Researcher: A tyrosine sits on a strand of this target, with methionines, leucines and a phenylalanine for company in the binding site. The protein is a DUF1934 domain-containing protein from a Clostridiales bacterium, and the binder is a nanobody.

Target: MMKDVVISLHSTQNTGTDEEDTIDFSTDGMYTYDGENACITYLESEVTGLTGTRTSVIVMPDRVSVQRDGFITSRMFFMEGEKTSFLYDTPAGTATMSVRARSIKKDFNESGGTLELDYVLDLEHAVVSRNKLRLDIRQIGQ

Starting nanobody: QVQLVESGGGLVQVGGSLRLSCVVSGSVSIRGFMGWYRQAPGKRREMVADIIVNGRALYAGSVKGRFTISRDNAKKTSYLQMNNVKPEDTGVYYCRLGIFYGYWGQGTQVTVSS

Predicted starting complex, target first:
């Protein structure tokens, strides 16, 4: 069943460096859980720098998909210990990106849950950053 | 604290040239995209150009051949060289740093007059 939730996002870019930067962001969104897959959907804001983008995070037993649609269009896949490639589409053109998931931690149920991703991001054959993402999903009124 | 500060905006005649600069300050990586966007009154903000840390540039069709984006990584600065400007190039120009999560400047006005 689709449920209204509060999504708390904590993102750290360039972890462990002098250029480490952290974004904290909370928003309302939608959550579904079918016993195996969790789906989280929300709108980005100025805090994340992606105003006008809808983000869908789909948590499956063997992978996590992060889909962005709007200002940026991309479909990322995270498979623990694997490198995956995807296209980053913009009105001005397309760039190739890759993620290397170092760790995926997830715990979801009917009421919500948590996701933690630790990954390395490459852009056009160059390492860009090592990032950590944490999502906390809590039902509104809880 | 991270700041993106645009400069170089102003009044320019049709067919003229203008160079915008965006200086990134603070402890932040510039390894992603450095980009330029613009917004005319009543319109949505649109991408103008983007440049990857490796130097590969992307351009919106409406500016391709007229605008050139470049970056100086040592100075943490991106540049937008605007040549042969047209009235439709009028708007507020914003610089952006990042890939998904990122930073925006406050914007600089460019006005193209006939």
């Amino acid at each position: 069943m689709m449920k209204d939730v509060v999504i708390s996002l904590h993102s750290t870019q360039n972890t462990g460096t002098d250029e480490e930067d952290t974004i904290d962001f909370s928003t309302d969104g939608m959550y579904t859980y079918d016993g195996e897959n969790a789906c989280i959907t929300y709108l980005e804001s100025e805090v994340t720098g992606l105003t006008g983008t809808r983000t869908s995070v789909i948590v499956m037993p063997d992978r996590v998909s992060v889909q962005r649609d709007g200002f940026i269009t991309s479909r990322m896949f995270f498979m623990e210990g694997e490198k995956t490639s995807f296209l980053y589409d913009t009105p001005a053109g397309t760039a190739t990106m890759s993620v290397r998931a170092r760790s995926i931690k997830k715990d979801f149920n009917e009421s919500g849950g948590t996701l933690e991703l630790d990954y390395v991001l490459d852009l056009e054959h160059a390492v860009v950053s090592r990032n950590k993402l944490r999502l906390d999903i809590r039902q509104i009124g809880q | 604290q991270v700041q993106l500060v645009e400069s170089g905006g102003g009044l320019v005649q049709v067919g003229g040239s203008l160079r915008l600069s965006c200086v990134v300050s603070g402890s932040v990586s510039i390894r992603g995209f450095m980009g330029w966007y613009r917004q005319a009154p009543g319109k949505r903000r649109e991408m103008v150009a983007d440049i990857i840390v490796n130097g590969r540039a992307l351009y919106a069709g409406s500016v391709k051949g007229r605008f050139t984006i470049s970056r100086d990584n040592a100075k943490k600065t991106s540049y937008l060289q605007m040549n042969n400007v047209k009235p439709e190039d009028t708007g507020v120009y914003y610089c952006r740093l990042g890939i998904f999560y990122g930073y925006w400047g406050q914007g600089t006005q460019v006005t193209v007059s006939s």

Modeller: All structures and outcomes here come from prediction and may not reflect real binding. Numbering runs sequentially along each chain, without an antibody scheme. That tyrosine is the target's Y88, and the binder's F33, I99 and F100 gather around it. Each mutant is compared with the parent, the best design so far.

Researcher: Does L58I, in CDR2, leave the predicted affinity intact?

Modeller: No, predicted affinity drops. L58 rests against the target's A92 and G93, where a loop leads into a strand. The mutant has no reliable pose, so its contacts can't be read. Isoleucine branches closer to the backbone and may fit this spot less well. L58 stays.

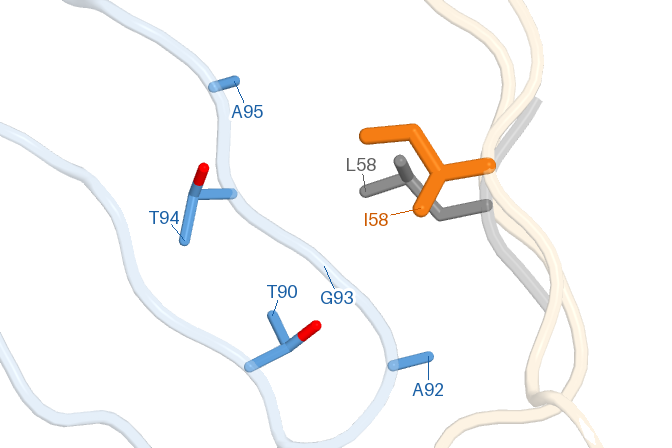
L58I near the target's A92, G93 and T94, with the old side chain gray, the new one orange and target residues blue. Throughout, dashed lines are the polar contacts of just the one model drawn; the discussion ignores those that don't recur across predictions.

Researcher: If we make N54V in CDR2 and F100R in CDR3, do we expect to lose affinity?

Modeller: Yes, predicted affinity falls sharply, and the binder can't be placed with confidence. N54 only grazes the target's E124, whereas F100 nestles among its R68, I72, M76, F86, Y88 and M97. A positive charge in that mostly hydrophobic patch, beside another arginine, is the likelier problem, though the mutations aren't separated. Neither is kept.

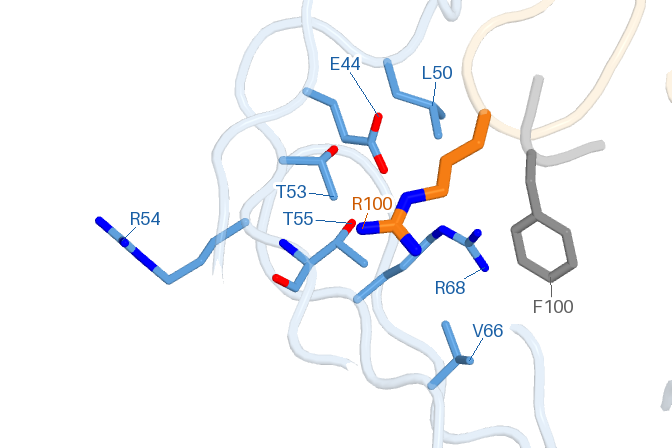
F100R, with the mutant laid onto the parent's pose, near the target's L50, V66 and R68.

Researcher: Is the Y59V mutant, changed in CDR2, predicted to bind worse?

Modeller: No, better. Tyrosine and valine both just brush the target's A92, so the contacts don't explain the gain. Y59V joins the parent.

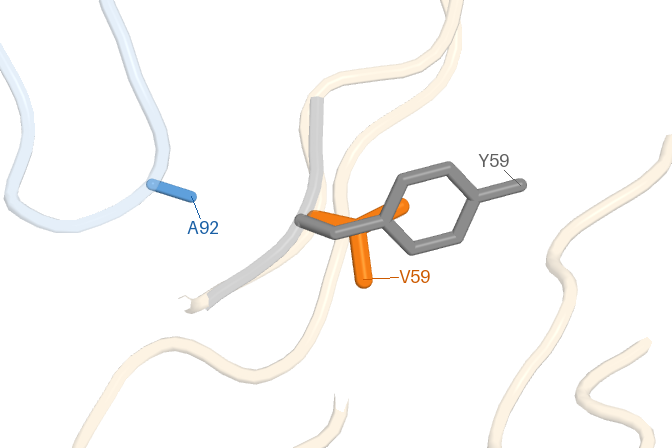
Y59V beside the target's A92.

Researcher: Might N54D with F100Q be expected to bind more poorly?

Modeller: Yes, poorer binding is expected. D54 has no lasting contact with the target. Q100 touches the target's M76 and L121 and hydrogen-bonds to Y119, but gives up most of the ring's neighbours, including F86 and Y88. The binder's R56 also loses its hydrogen bond to the target's T94 backbone. A polar amide probably can't replace the buried ring, although D54, a negative charge near E124, could share the blame. The parent stands.

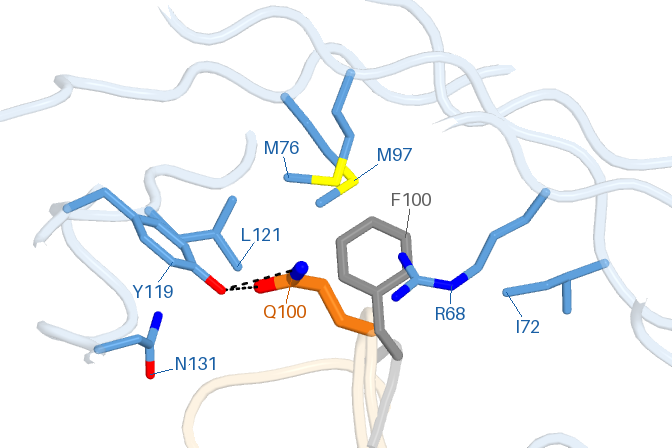
F100Q among the target's M76, M97, Y119 and L121.

Researcher: Would you label F33V in CDR1, together with L58F, a predicted gain, loss or neutral?

Modeller: Neutral. F33 lies against the target's Y88 and L123, while valine scarcely reaches L123, which the binder's I99 now contacts. F58 spreads along the target from A92 to A95, more widely than leucine. The binder's Y101 loses a hydrogen bond to the target's R68. The changes could offset each other, or each could matter little. Neither is carried forward.

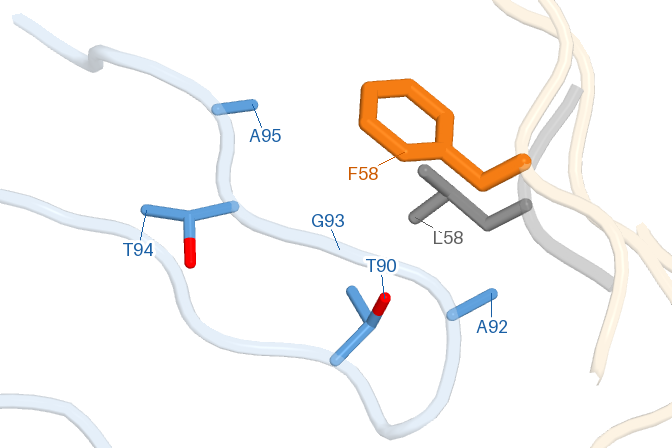
L58F alongside the target's A92, G93, T94 and A95.

Researcher: Does N54H weaken the modelled interaction?

Modeller: No, it is essentially unaffected. Asparagine is at the edge of contact with the target's E124, and histidine finds no steady partner, so there seems little to lose here. The parent keeps N54.

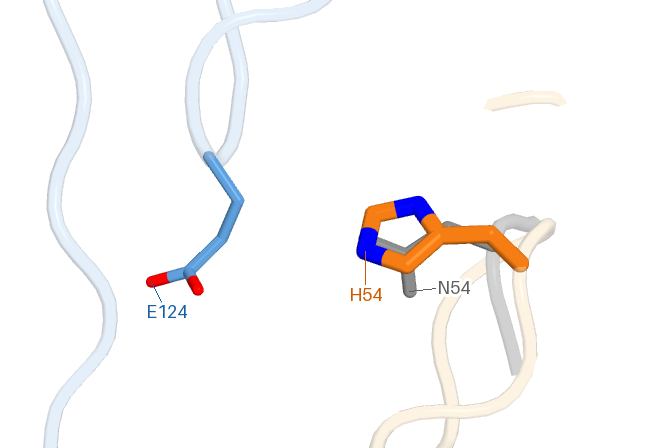
N54H near the target's E124.

Researcher: Do V28A in CDR1 and Y101R in CDR3 leave the computed affinity intact?

Modeller: Computed affinity actually increases. Position 28 only skims the target's E19 with either side chain. Y101 lies against the target's L9, S11, I23, T48 and L50 and hydrogen-bonds to R68. Arginine instead lies along S11, Q13 and I23, hydrogen-bonds to both the side chain and backbone of S11, and forms a salt bridge with D21. Elsewhere, the binder's L58 gains contact with the target's T94, and F100 with S74, while Y103 loses some packing against D21.

Arginine suits these strands chemically, with a long stem for I23 and a charged tip for serine and aspartate. That probably drives the gain, but no mutant isolates it. Both mutations enter the parent.

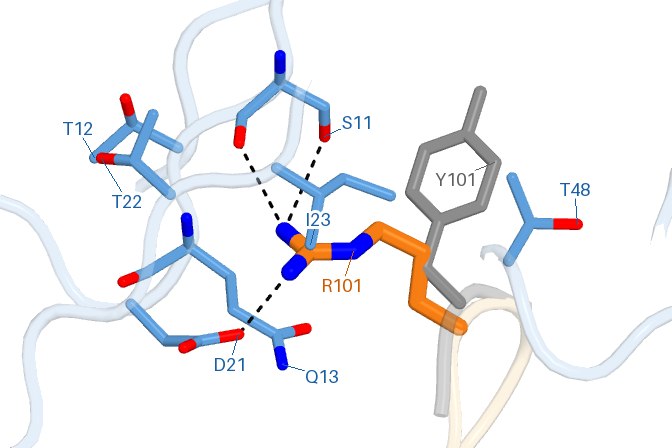
Y101R among the target's S11, Q13, D21 and I23.

Researcher: If we make V59M, does the model have us losing affinity?

Modeller: No, predicted affinity is kept. Where valine only brushes the target's A92, M59 makes a backbone-to-backbone hydrogen bond with it. The methionine side chain takes no part in that bond, and there is no clear benefit. V59 remains.

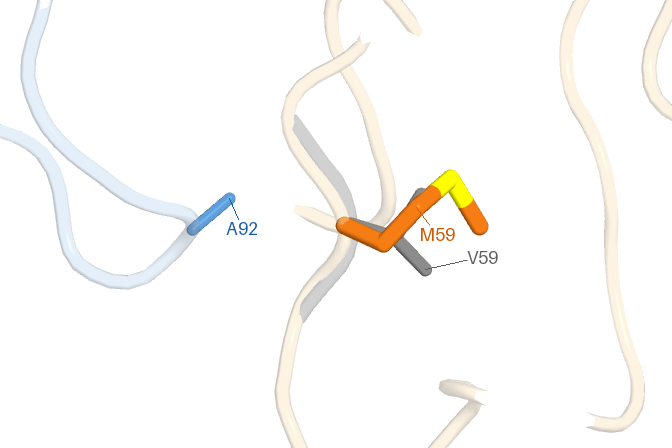
V59M beside the target's A92.

Researcher: Is L58Y, combined with Y103V in CDR3, predicted to bind worse?

Modeller: Yes, much worse. Y58 keeps contact with the target's A92 and hydrogen-bonds to E124, but leaves G93 and T94. The binder's R56 loses its bond to the T94 backbone, while M47 picks up the target's P91. Valine at 103 has no hydroxyl to maintain the hydrogen bond to the target's D21, and makes no steady contact. Either mutation could be responsible. Ring size at 58 is an unconvincing explanation by itself, since the F58 mutant holds up. Both are dropped.

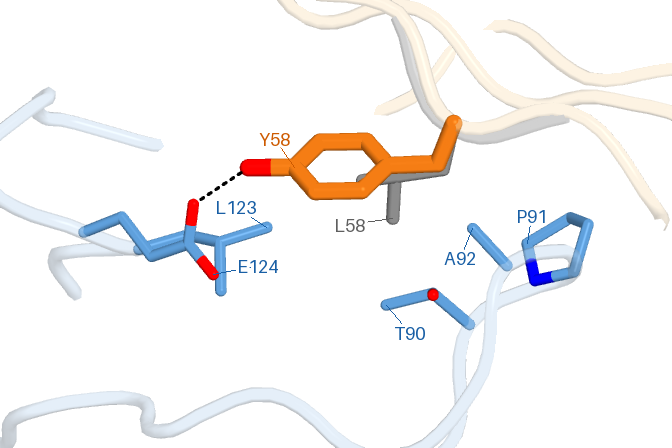
L58Y, with the parent laid onto the mutant's pose, near the target's P91, A92 and E124.

Researcher: Might F100I be expected to bind more poorly?

Modeller: Yes, it should bind less well. In this parent, F100 contacts the target's R68, S74, M76, F86, Y88, M97 and L121. Isoleucine retains only R68. Its neighbours suffer too: the binder's I99 no longer packs against the target's Y88, and R101 loses its bond to the S11 backbone. Hydrophobicity alone appears insufficient. Together with the arginine and glutamine mutants, this suggests the patch needs the reach and flat face of an aromatic ring. F100 stays.

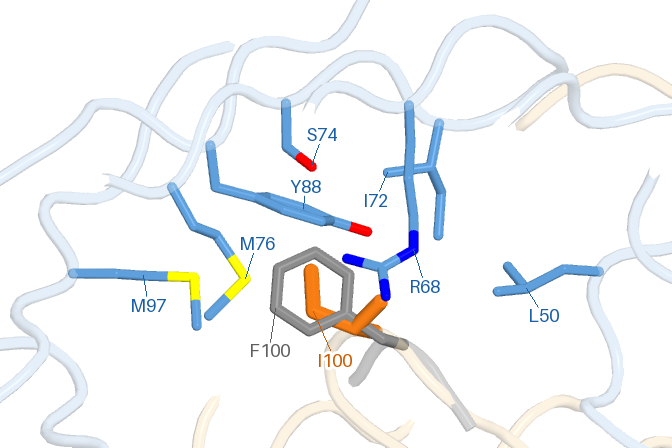
F100I among the target's R68, M76, Y88 and M97.

Researcher: How would you label R56Y, in CDR2, for predicted binding: gain, loss or neutral?

Modeller: Loss, and a large one. R56 hydrogen-bonds to the target's T94 backbone and forms a salt bridge with E124. Tyrosine preserves the hydrogen bond and lies against A95 and E124, but has no charge to pair with the glutamate. The binder's N54 gains a bond to the E124 backbone, yet farther away F100 leaves the target's F86, and W104 loses its bond to the G49 backbone. The salt bridge may help hold the whole binder in position. R56 is retained.

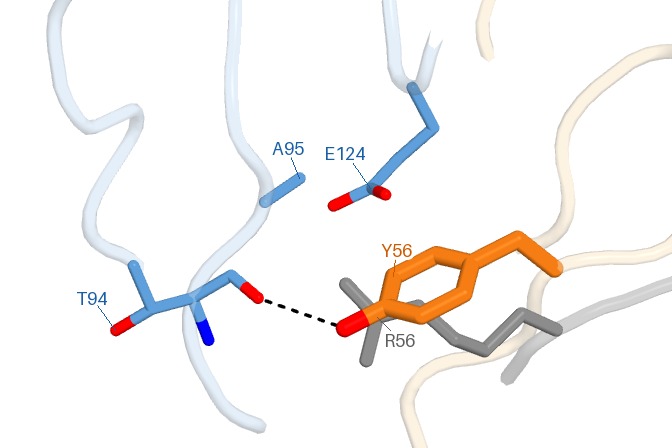
R56Y near the target's T94, A95 and E124.

Researcher: Does F33W weaken the predicted interaction?

Modeller: Yes, it weakens it greatly. Tryptophan keeps phenylalanine's contacts with the target's Y88 and L123 and adds A95. However, the binder's I99 loses its backbone hydrogen bond to Y88, and R101 loses its bond to the target's S11 backbone. The larger ring may crowd CDR3 out of place, a cost that added contact doesn't repay. The parent keeps F33.

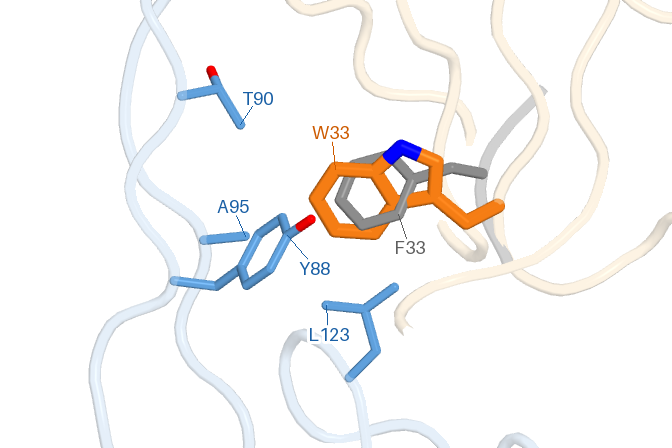
F33W against the target's Y88, A95 and L123.

Researcher: Does L58S leave the modelled affinity intact?

Modeller: No, modelled affinity drops. Leucine covers the target's A92, G93 and T94, but serine reaches only A92. The binder's R56 loses its bond to the T94 backbone, and I99 and F100 lose contact with the target's L121 and M97, respectively. This stretch seems to favor a sizeable nonpolar side chain, with shape also mattering, given the isoleucine result. L58 remains.

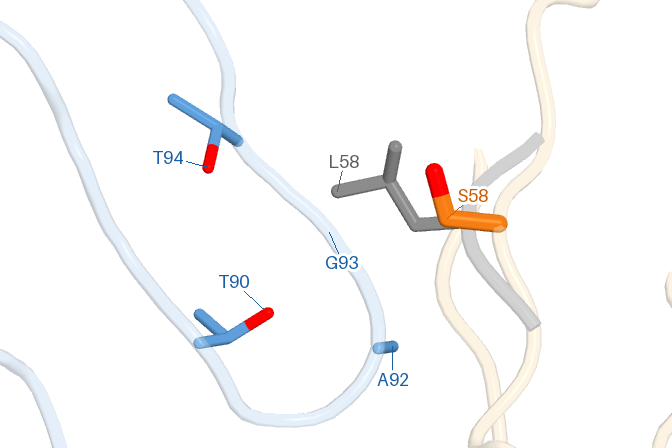
L58S near the target's A92, G93 and T94.

Researcher: If we make F33T, should we expect to lose affinity?

Modeller: No, predicted affinity is about the same. Threonine hardly reaches the target's Y88 and L123. The binder's I99 loses its backbone bond to Y88, and F100 loses contact with that ring. In exchange, the binder's D50 hydrogen-bonds to Y88, R96 bonds to the target's G49 backbone, and I99 meets L123. Alongside the valine and tryptophan mutants, this suggests that neighbours can compensate for a smaller residue at 33 more easily than they can make room for a larger one. With no gain, F33 stays.

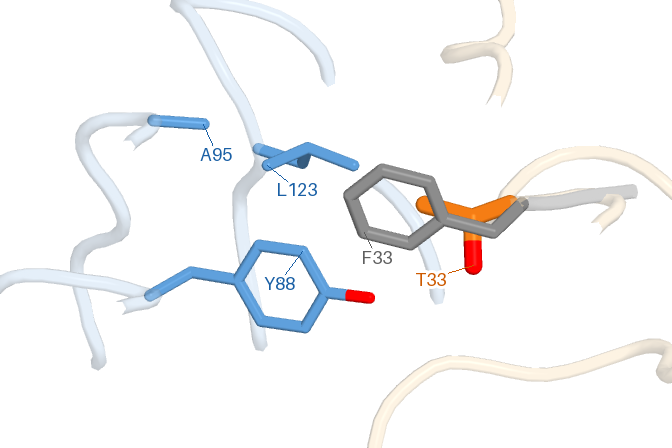
F33T near the target's Y88, A95 and L123.

Researcher: Is the S29N mutant, changed in CDR1, predicted to bind worse?

Modeller: No, better. Serine simply rests against the target's E19. Asparagine keeps that contact, lies against and hydrogen-bonds to N14, and also bonds to the V128 backbone. Its longer amide can both donate and accept hydrogen bonds, which plausibly lets it link a target loop to a nearby strand. S29N is carried forward.

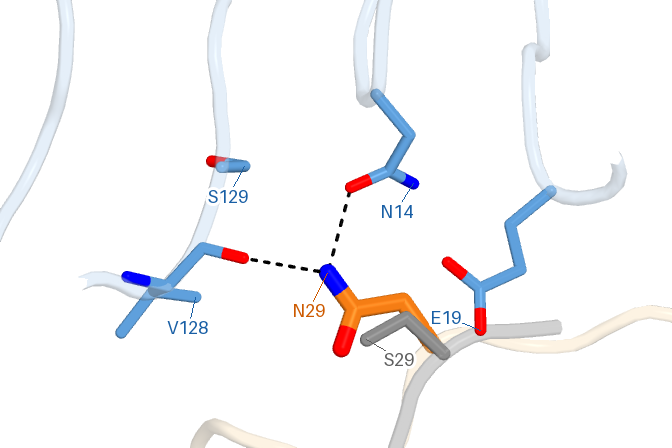
S29N among the target's N14, E19 and V128.

Researcher: Which design comes out best overall?

Modeller: The one carrying V28A, S29N, Y59V and Y101R. It is predicted to bind far better than the starting nanobody, with a confidently modelled interface.

Final nanobody: QVQLVESGGGLVQVGGSLRLSCVVSGSANIRGFMGWYRQAPGKRREMVADIIVNGRALVAGSVKGRFTISRDNAKKTSYLQMNNVKPEDTGVYYCRLGIFRGYWGQGTQVTVSS

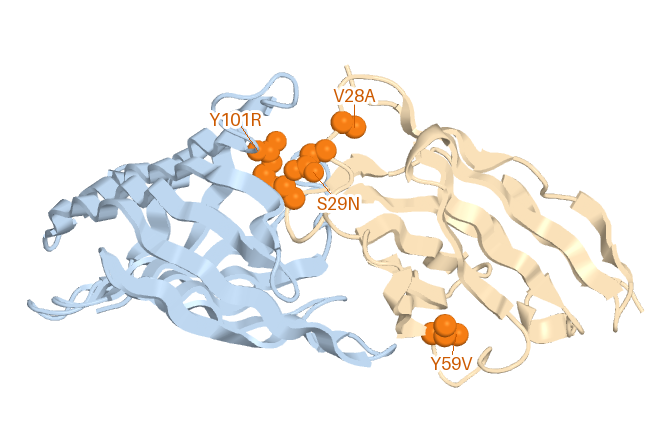
The final complex, with the target pale blue, the binder pale orange and side chains that differ from the start as orange spheres.

Researcher: What does this target want from a binder?

Modeller: The predictions favor a hydrophobic centre with well-matched polar groups around it. The binder's F100 fills the patch around the target's M76, F86, Y88 and M97, with I99 beside it, bonded to Y88 through its backbone. Leucine at 58 covers the target's A92 to T94. Around these, the predictions favor arginine at 56 for the target's E124, asparagine at 29 for N14 and the V128 backbone, and probably arginine at 101 for S11 and D21. The binder's Y103 also bonds to D21, while G102 and W104 hold the target's backbone at T48 and G49.

Position 54 tolerates histidine, and at 59 valine or methionine is favored over tyrosine for reasons the contacts leave unclear. Position 33 can shrink, but tryptophan is disfavored there. The predictions also argue against giving up the ring at 100, removing the charge at 56, or putting serine or isoleucine at 58.